Scientist: The target is a PRC-barrel domain-containing protein from a Chloroflexota bacterium.

Target sequence: MVGDRMFEDETSVAWRAMPRHAPVVGADGAEIGTAETLLADDDEDIFHGIVLKRKPGGEKVEIPARRITRITTRRVVTDLGPSDAQALPAYKEK

Starting binder: SEELLKKADEFMKENKGKDPKIKFLRLEEKIFYIEIAFKRFNEKKGEYRTYYARIYDNVFWIYRN

The two are predicted to dock like this:
């Protein structure tokens, strides 16, 4: 609830314009890591999600697009609670 | 809000979607978005598949699952 008000001044962008290494925040507004990779099918214009590099630790995990509520010029906003953020699937290299 | 619904209608026409299920969602006093679950024909699979669109401000994106 409090976190919902922290980013309303930021300009929303489409997923292709996600800032490099954008901070990623959970539902409470706390930073959970940085956005390292877009997961998308550019040809079909389908957004699948992002690879998050956790903070701390640096583990790479996936955040599915349905959990991402906004992308702004400054960050990626998610609806993940702390338990959700800890339960994200590991990102496996192709 | 009324502008968002107009954008949703335009989105459905441009994307040739059918059977929309629309939710109007508010994140903040000033930030809204629409989520549309809809069917669209996937030519590679030869079948209709369910997609989701999130539409807010001047942006939208389409996702699955």
């Amino acid at each position: 609830m409090v976190g919902d008000r922290m980013f309303e001044d930021e300009t929303s962008v489409a997923w292709r314009a996600m800032p490099r290494h954008a901070p990623v925040v959970g539902a409470d507004g706390a930073e959970i890591g940085t956005a390292e990779t877009l997961l998308a099918d550019d040809d079909e214009d389908i957004f699948h999600g992002i690879v998050l590099k956790r903070k701390p630790g640096g583990e790479k995990v996936e955040i599915p697009a349905r959990r991402i509520t906004r992308i702004t010029t400054r960050r990626v906003v998610t609806d993940l609670g702390p338990s959700d953020a800890q339960a994200l699937p590991a990102y496996k290299e192709k | 809000s009324e502008e968002l619904l107009k954008k949703a209608d335009e989105f459905m026409k441009e994307n040739k979607g059918k059977d929309p299920k629309i939710k109007f969602l508010r994140l903040e006093e000033k930030i809204f978005y629409i989520e549309i679950a809809f069917k669209r024909f996937n030519e590679k699979k030869g079948e209709y598949r369910t997609y989701y669109a999130r539409i807010y401000d001047n942006v939208f994106w389409i996702y699955r699952n």

Colleague: Structures and binding changes alike are predicted and scored by computer, not measured in the lab.

Scientist: What does K7R do in the binder's first helix?

Colleague: It is predicted to be harmless but no real gain, so the starting design remains our reference, the best so far. Neither lysine nor arginine keeps a contact with the target here, although binder L27 now meets target T69.

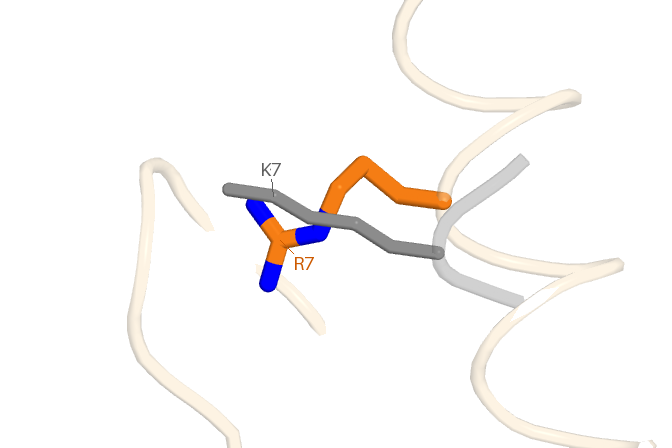
K7R, with no target residue near enough to draw; close-ups show old side chains in gray, new ones in orange and target residues in blue. Throughout, dashed lines are the polar contacts of just the one model drawn; the text goes by what most predictions agree on, which may be fewer bonds.

Scientist: What about K7R+L25F+I31V+R64L?

Colleague: That is predicted to strengthen binding, and it becomes the reference. Binder positions 7 and 25 make no lasting target contact, but loop residue V31 now rests against target E8 and R70. In strand 4, L64 lies against target I46 as the arginine did, and leucine may suit that nonpolar neighbor better. No single swap can take the credit.

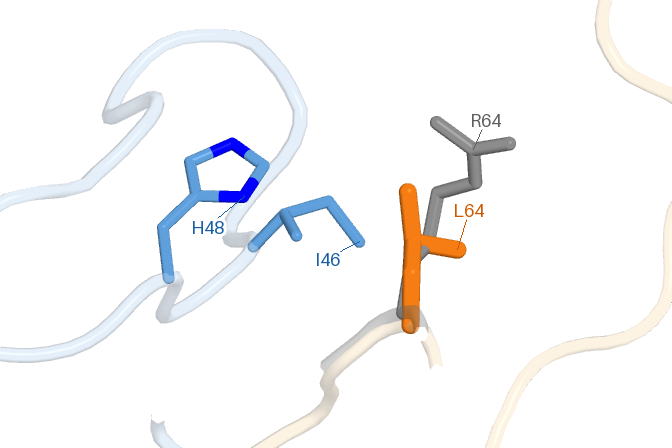
R64L beside target I46 and H48.

Scientist: And V59G, in strand 4?

Colleague: It is expected to reduce affinity sharply. Binder V59 covers target S12, V13 and A14, and with glycine there is no reliable placement of the binder. Glycine probably both removes that packing and loosens the strand.

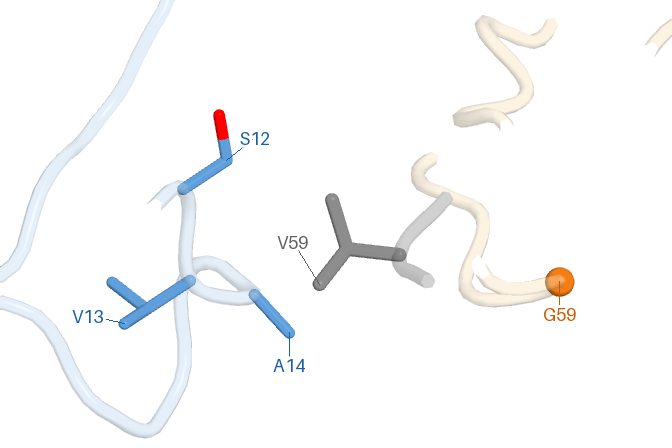
V59G laid onto the reference pose, with target S12, V13 and A14.

Scientist: How does the loop swap F32H fare?

Colleague: It is far superior by the score and is carried forward. Phenylalanine had no stable target contact, whereas histidine hydrogen-bonds to the backbone of target D4 and lies against E8 and R70. A polar ring plausibly suits this charged patch. Binder Y33 also replaces L27 against target T69, binder Y56 bonds to the T69 backbone, and binder R54 settles against target R66.

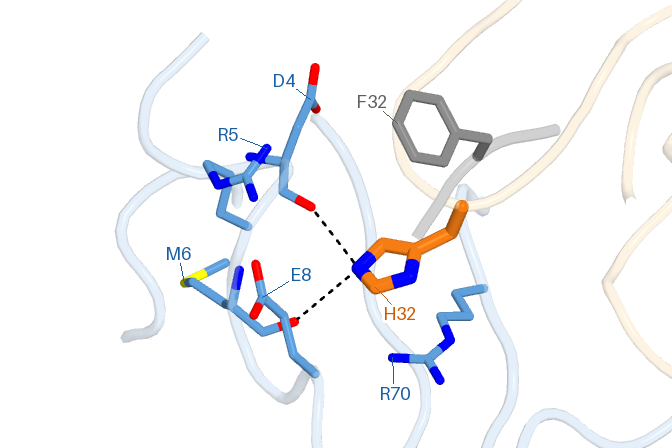
F32H among target D4, R5, M6, E8 and R70.

Scientist: What happens with R40K+V59G?

Colleague: The pair is predicted to destabilize the complex greatly. Binder R40, in strand 2, only grazed target I46, and lysine loses even that. G59 gives up target S12, V13 and A14, while binder Y56 loses target S12 and binder W61 loses target A14. Given its earlier result alone, V59G is the likelier cause.

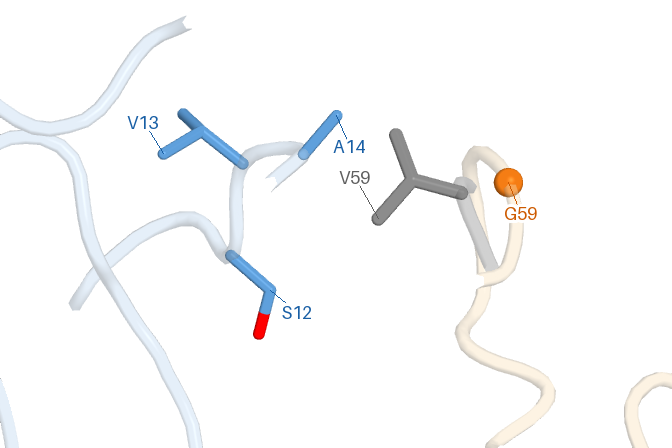
V59G next to target S12, V13 and A14.

Scientist: And N15R, in the first helix?

Colleague: By the score it is far inferior. Asparagine had no regular target partner, and arginine merely brushes target D45. Binder E28 gains a salt bridge to target R5, but binder H32, Y33 and R54 lose their packing against target R70, T69 and R66, respectively. Those losses may matter, though the local contacts don't explain them.

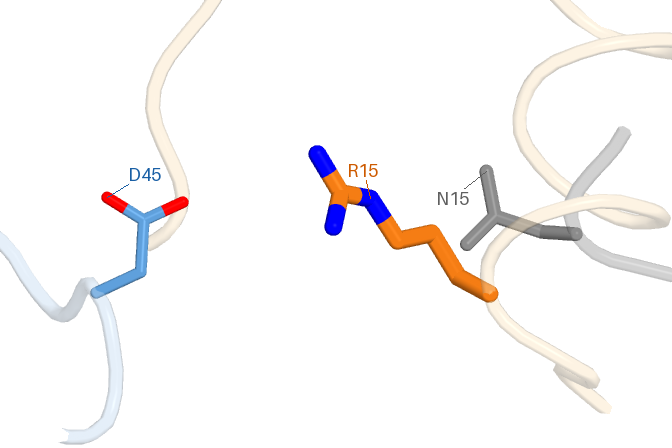
N15R near target D45.

Scientist: What does V31A+N58Q+Y63N+L64F give?

Colleague: Much weaker predicted binding. A31 touches target D4 as valine did, and F64 keeps target I46 while adding H48. However, loop residue Q58 loses asparagine's hydrogen bond to the backbone of target S12, and in strand 4, N63 contacts target F47 and A65 where tyrosine covered A65 and R66. The lost bond or the lost ring could be responsible, but this trial can't separate them.

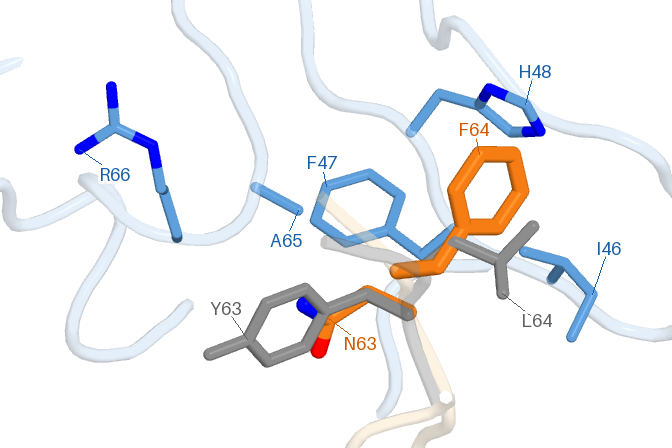
Y63N+L64F with target I46, F47, H48, A65 and R66.

Scientist: How about H32D+W61F?

Colleague: Together they are expected to enhance affinity, and both enter the reference. D32 trades histidine's contacts for one with target R5, where a negative charge may be welcome. In strand 4, the smaller F61 keeps target W15, F47 and I68, gives up A14, R70 and I71, and adds A65. Binder Y56 now reaches target I71 and moves its hydrogen bond from the backbone of T69 to that of V13, while binder D57 gains a salt bridge to target R5. The smaller ring may make room for Y56, but neither swap is tested alone.

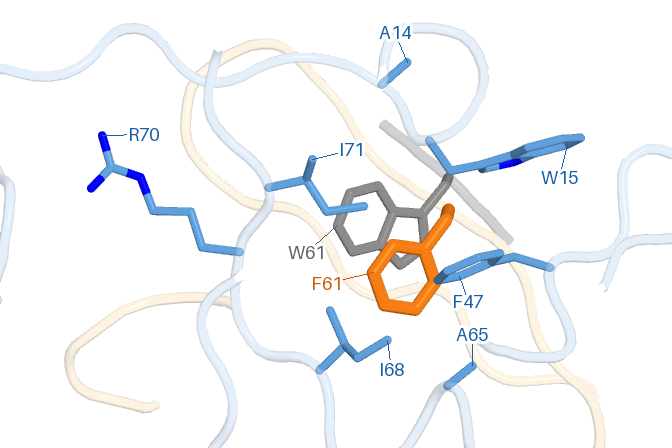
W61F amid target A14, W15, F47, A65, I68, R70 and I71.

Scientist: What comes of N42M+Y56E?

Colleague: It is predicted to be very harmful. In strand 2, methionine loses asparagine's hydrogen bond to target E44, and binder K44 loses its salt bridge to that residue. In strand 3, E56 forms salt bridges with target R5 and R70 and a hydrogen bond with S12, but drops tyrosine's contacts with I71 and the V13 backbone. The new charge pairs apparently can't repay the combined losses.

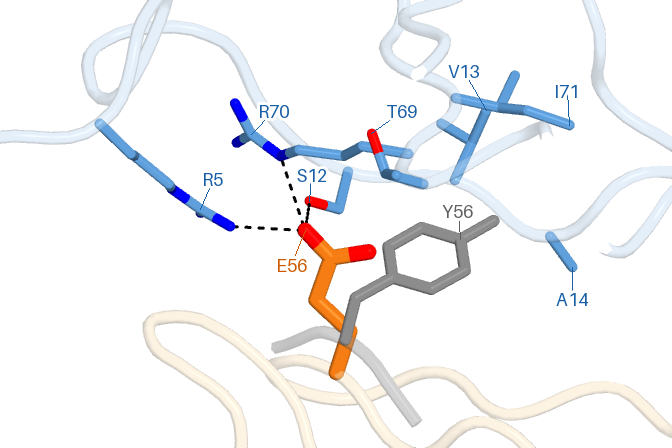
Y56E with target residues including R5, S12, V13, R70 and I71.

Scientist: And R40Y+Y56I+F61W+L64F?

Colleague: That set is far inferior by the score, and the binder shifts on the target. Y40 has no lasting target contact, W61 regains target R70 and I71, and F64 adds target D41, H48 and a backbone bond to F47. Meanwhile I56 only skims target R5 and T69, losing tyrosine's packing and hydrogen bond. That may be the main cost, although four swaps and a changed pose leave it uncertain.

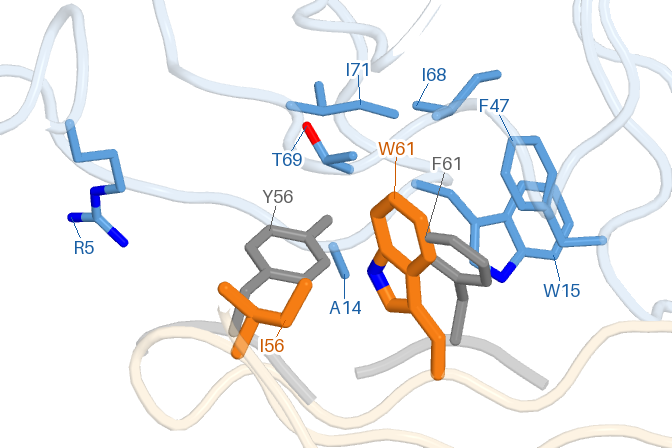
F61W+Y56I with target residues including R5, W15, F47, I68, T69 and I71.

Scientist: What is the prediction for Y56D+Y63G?

Colleague: A greatly destabilized complex, with no trustworthy pose from which to read new contacts. Binder Y56 lay against target S12, R70 and I71, and binder Y63 against target A65 and R66. Neither a short acid nor glycine seems able to replace such a broad aromatic surface.

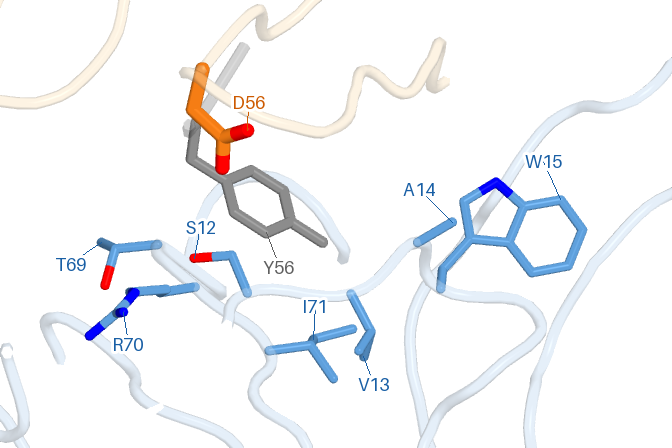
Y56D near target residues including S12, V13, R70 and I71.

Scientist: What about R54L, in strand 3?

Colleague: Binding is predicted to weaken severely, and the binder's position becomes uncertain. Arginine hydrogen-bonded to the backbone of target R66 and I68 and leaned against R66. Leucine's side chain cannot donate hydrogen bonds, which probably explains the loss.

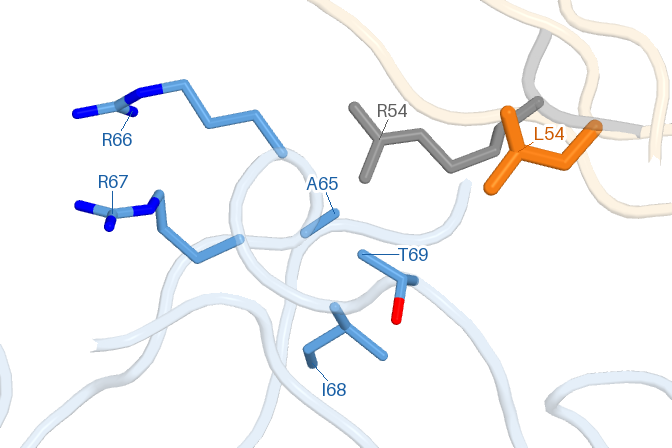
R54L beside target A65 through T69.

Scientist: How does Y33K+Y51F+Y56E+L64Q do?

Colleague: It is expected to reduce affinity greatly, and no dependable arrangement emerges. In the reference, binder Y33 meets target T69, binder Y51 and L64 share target I46, and binder Y56 bonds to the backbone of target V13. Three of the swaps put charged or polar groups at packing sites, which may be the trouble, but their shares are unknown.

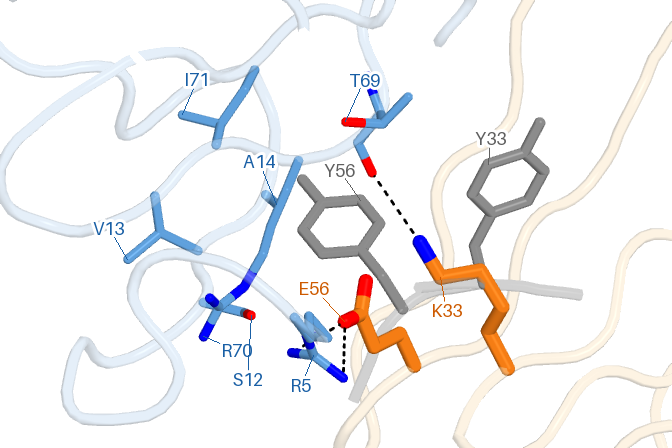
Y56E+Y33K with target residues including R5, S12, V13, T69 and R70.

Scientist: And the loop swap Y33F alone?

Colleague: It is about level by the score, so the reference keeps tyrosine. Either ring rests on target T69, suggesting that this hydroxyl contributes little. Binder V59 loses its contact with target S12 at no evident cost.

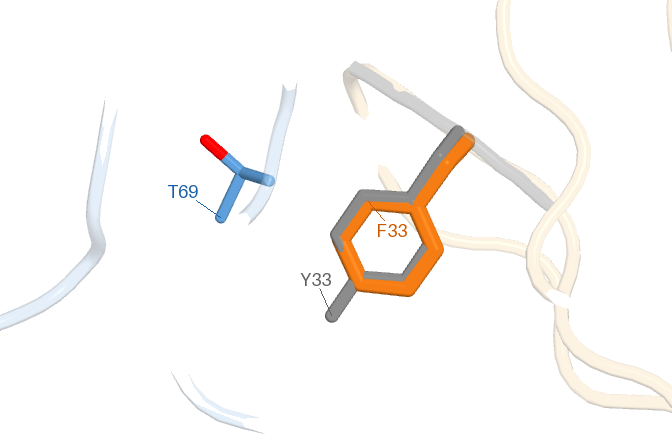
Y33F beside target T69.

Scientist: What does Y56F do?

Colleague: It is predicted to weaken binding greatly. Phenylalanine still meets target S12 and R70, but the hydrogen bond to the V13 backbone and the contact with I71 disappear, and binder F61 loses target A65. Since only a hydroxyl is removed, that group probably anchors the ring and helps seat its neighbors.

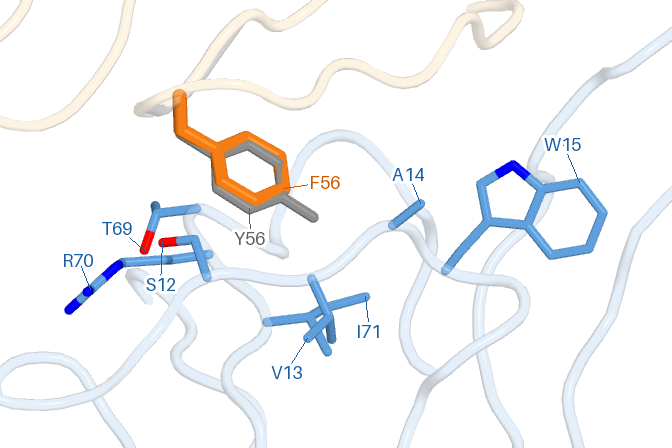
Y56F among target residues including S12, V13, R70 and I71.

Scientist: How about R54H?

Colleague: This swap is predicted to be very harmful, leaving the binder without a well-defined placement. Histidine can donate hydrogen bonds, but it is probably too short to reach the backbone of target R66 and I68 as arginine does. Taken with leucine, it suggests that both reach and donor groups matter.

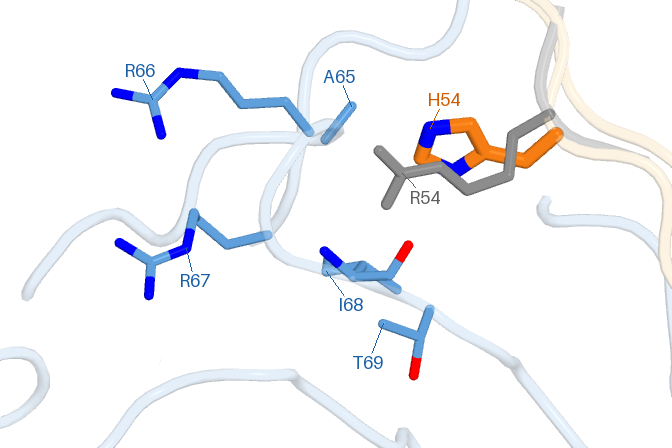
R54H alongside target A65 through T69.

Scientist: What happens with Y33D+R54Y+D57E+L64I?

Colleague: It comes out far inferior by the score, with no credible pose. Binder loop residue D57 had salt bridges to target R5 and R70 and a hydrogen bond to S12, a geometry the longer glutamate might upset. Binder Y33 and L64 had rested on target T69 and I46. Replacing binder R54 could be enough by itself, judging from the single swaps there.

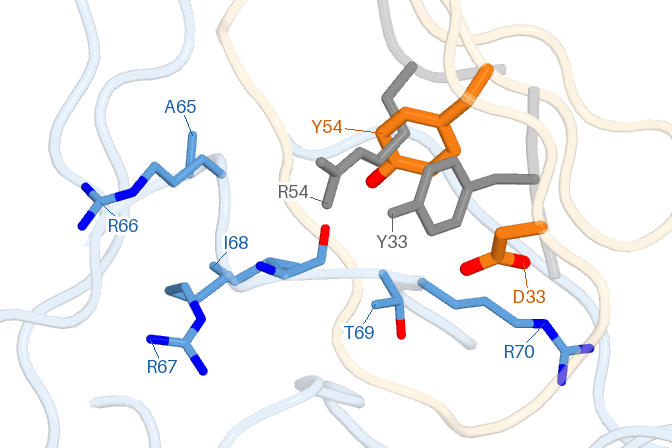
R54Y+Y33D laid onto the reference pose, with target A65 through R70.

Scientist: And V31D+N42D+K44D+V59G?

Colleague: These are predicted to destabilize the complex severely, and the new contacts can't be read reliably. Binder V31 touched target G3, binder N42 bonded to target E44, and binder loop residue K44 formed salt bridges with target D43 and E44. Aspartates would probably repel that acidic patch, but V59G is already very costly alone, so the charge effect isn't isolated.

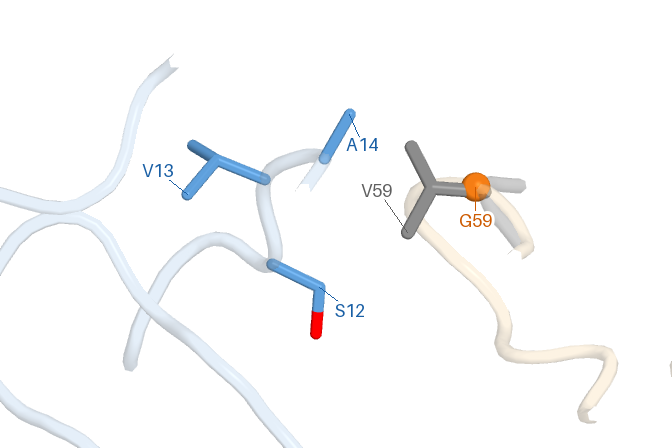
V59G overlaid on the reference pose, near target S12, V13 and A14.

Scientist: Which design is best overall?

Colleague: The reference established by H32D+W61F, which is far superior to the start by the score and has a confidently predicted interface. Relative to the start, it carries K7R+L25F+I31V+F32D+W61F+R64L.

Final binder: SEELLKRADEFMKENKGKDPKIKFFRLEEKVDYIEIAFKRFNEKKGEYRTYYARIYDNVFFIYLN

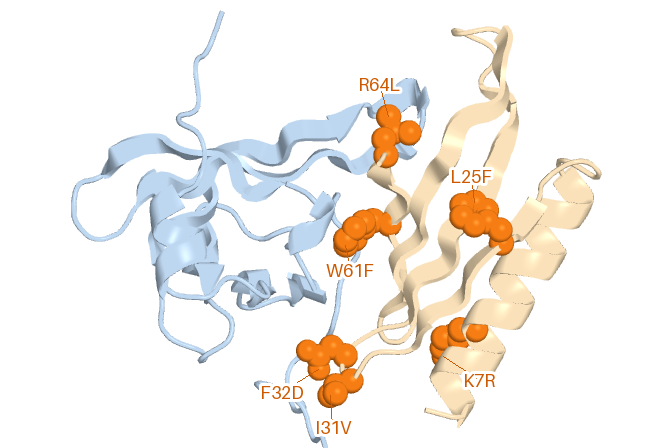
The final complex, with the target pale blue, the binder pale orange and side chains that differ from the start as orange spheres.

Scientist: So what does this target want from a binder?

Colleague: The predictions favor nonpolar packing framed by hydrogen bonds to the target's backbone. Single swaps give the clearest case for three binder residues: R54, a long donor reaching target R66 and I68; Y56, whose ring meets target S12, R70 and I71 and whose hydroxyl appears to hold V13; and V59, a compact nonpolar side chain covering target S12 through A14.

Along strand 4, the favored design pairs the backbone of binder I62 with target F47, sets the aromatic F61 against target W15, F47 and I68, and lays Y63 over target A65 and R66. Binder Y51, I62 and L64 surround target I46. At the edges it matches charges, with binder D57 facing target R5 and R70, and binder K44 facing target D43 and E44. These preferences rest on modelled contacts and combined swaps, so they are less certain. Binder position 32 favors a polar residue, histidine or, alongside F61, aspartate, while position 33 accepts tyrosine or phenylalanine.

The predictions argue against glycine at binder position 59, arginine at 15, replacing R54 or Y56, and probably acids facing target D43 and E44. Even a conservative swap needs checking against its site, since removing a hydroxyl is predicted to be harmless at binder position 33 and very harmful at 56.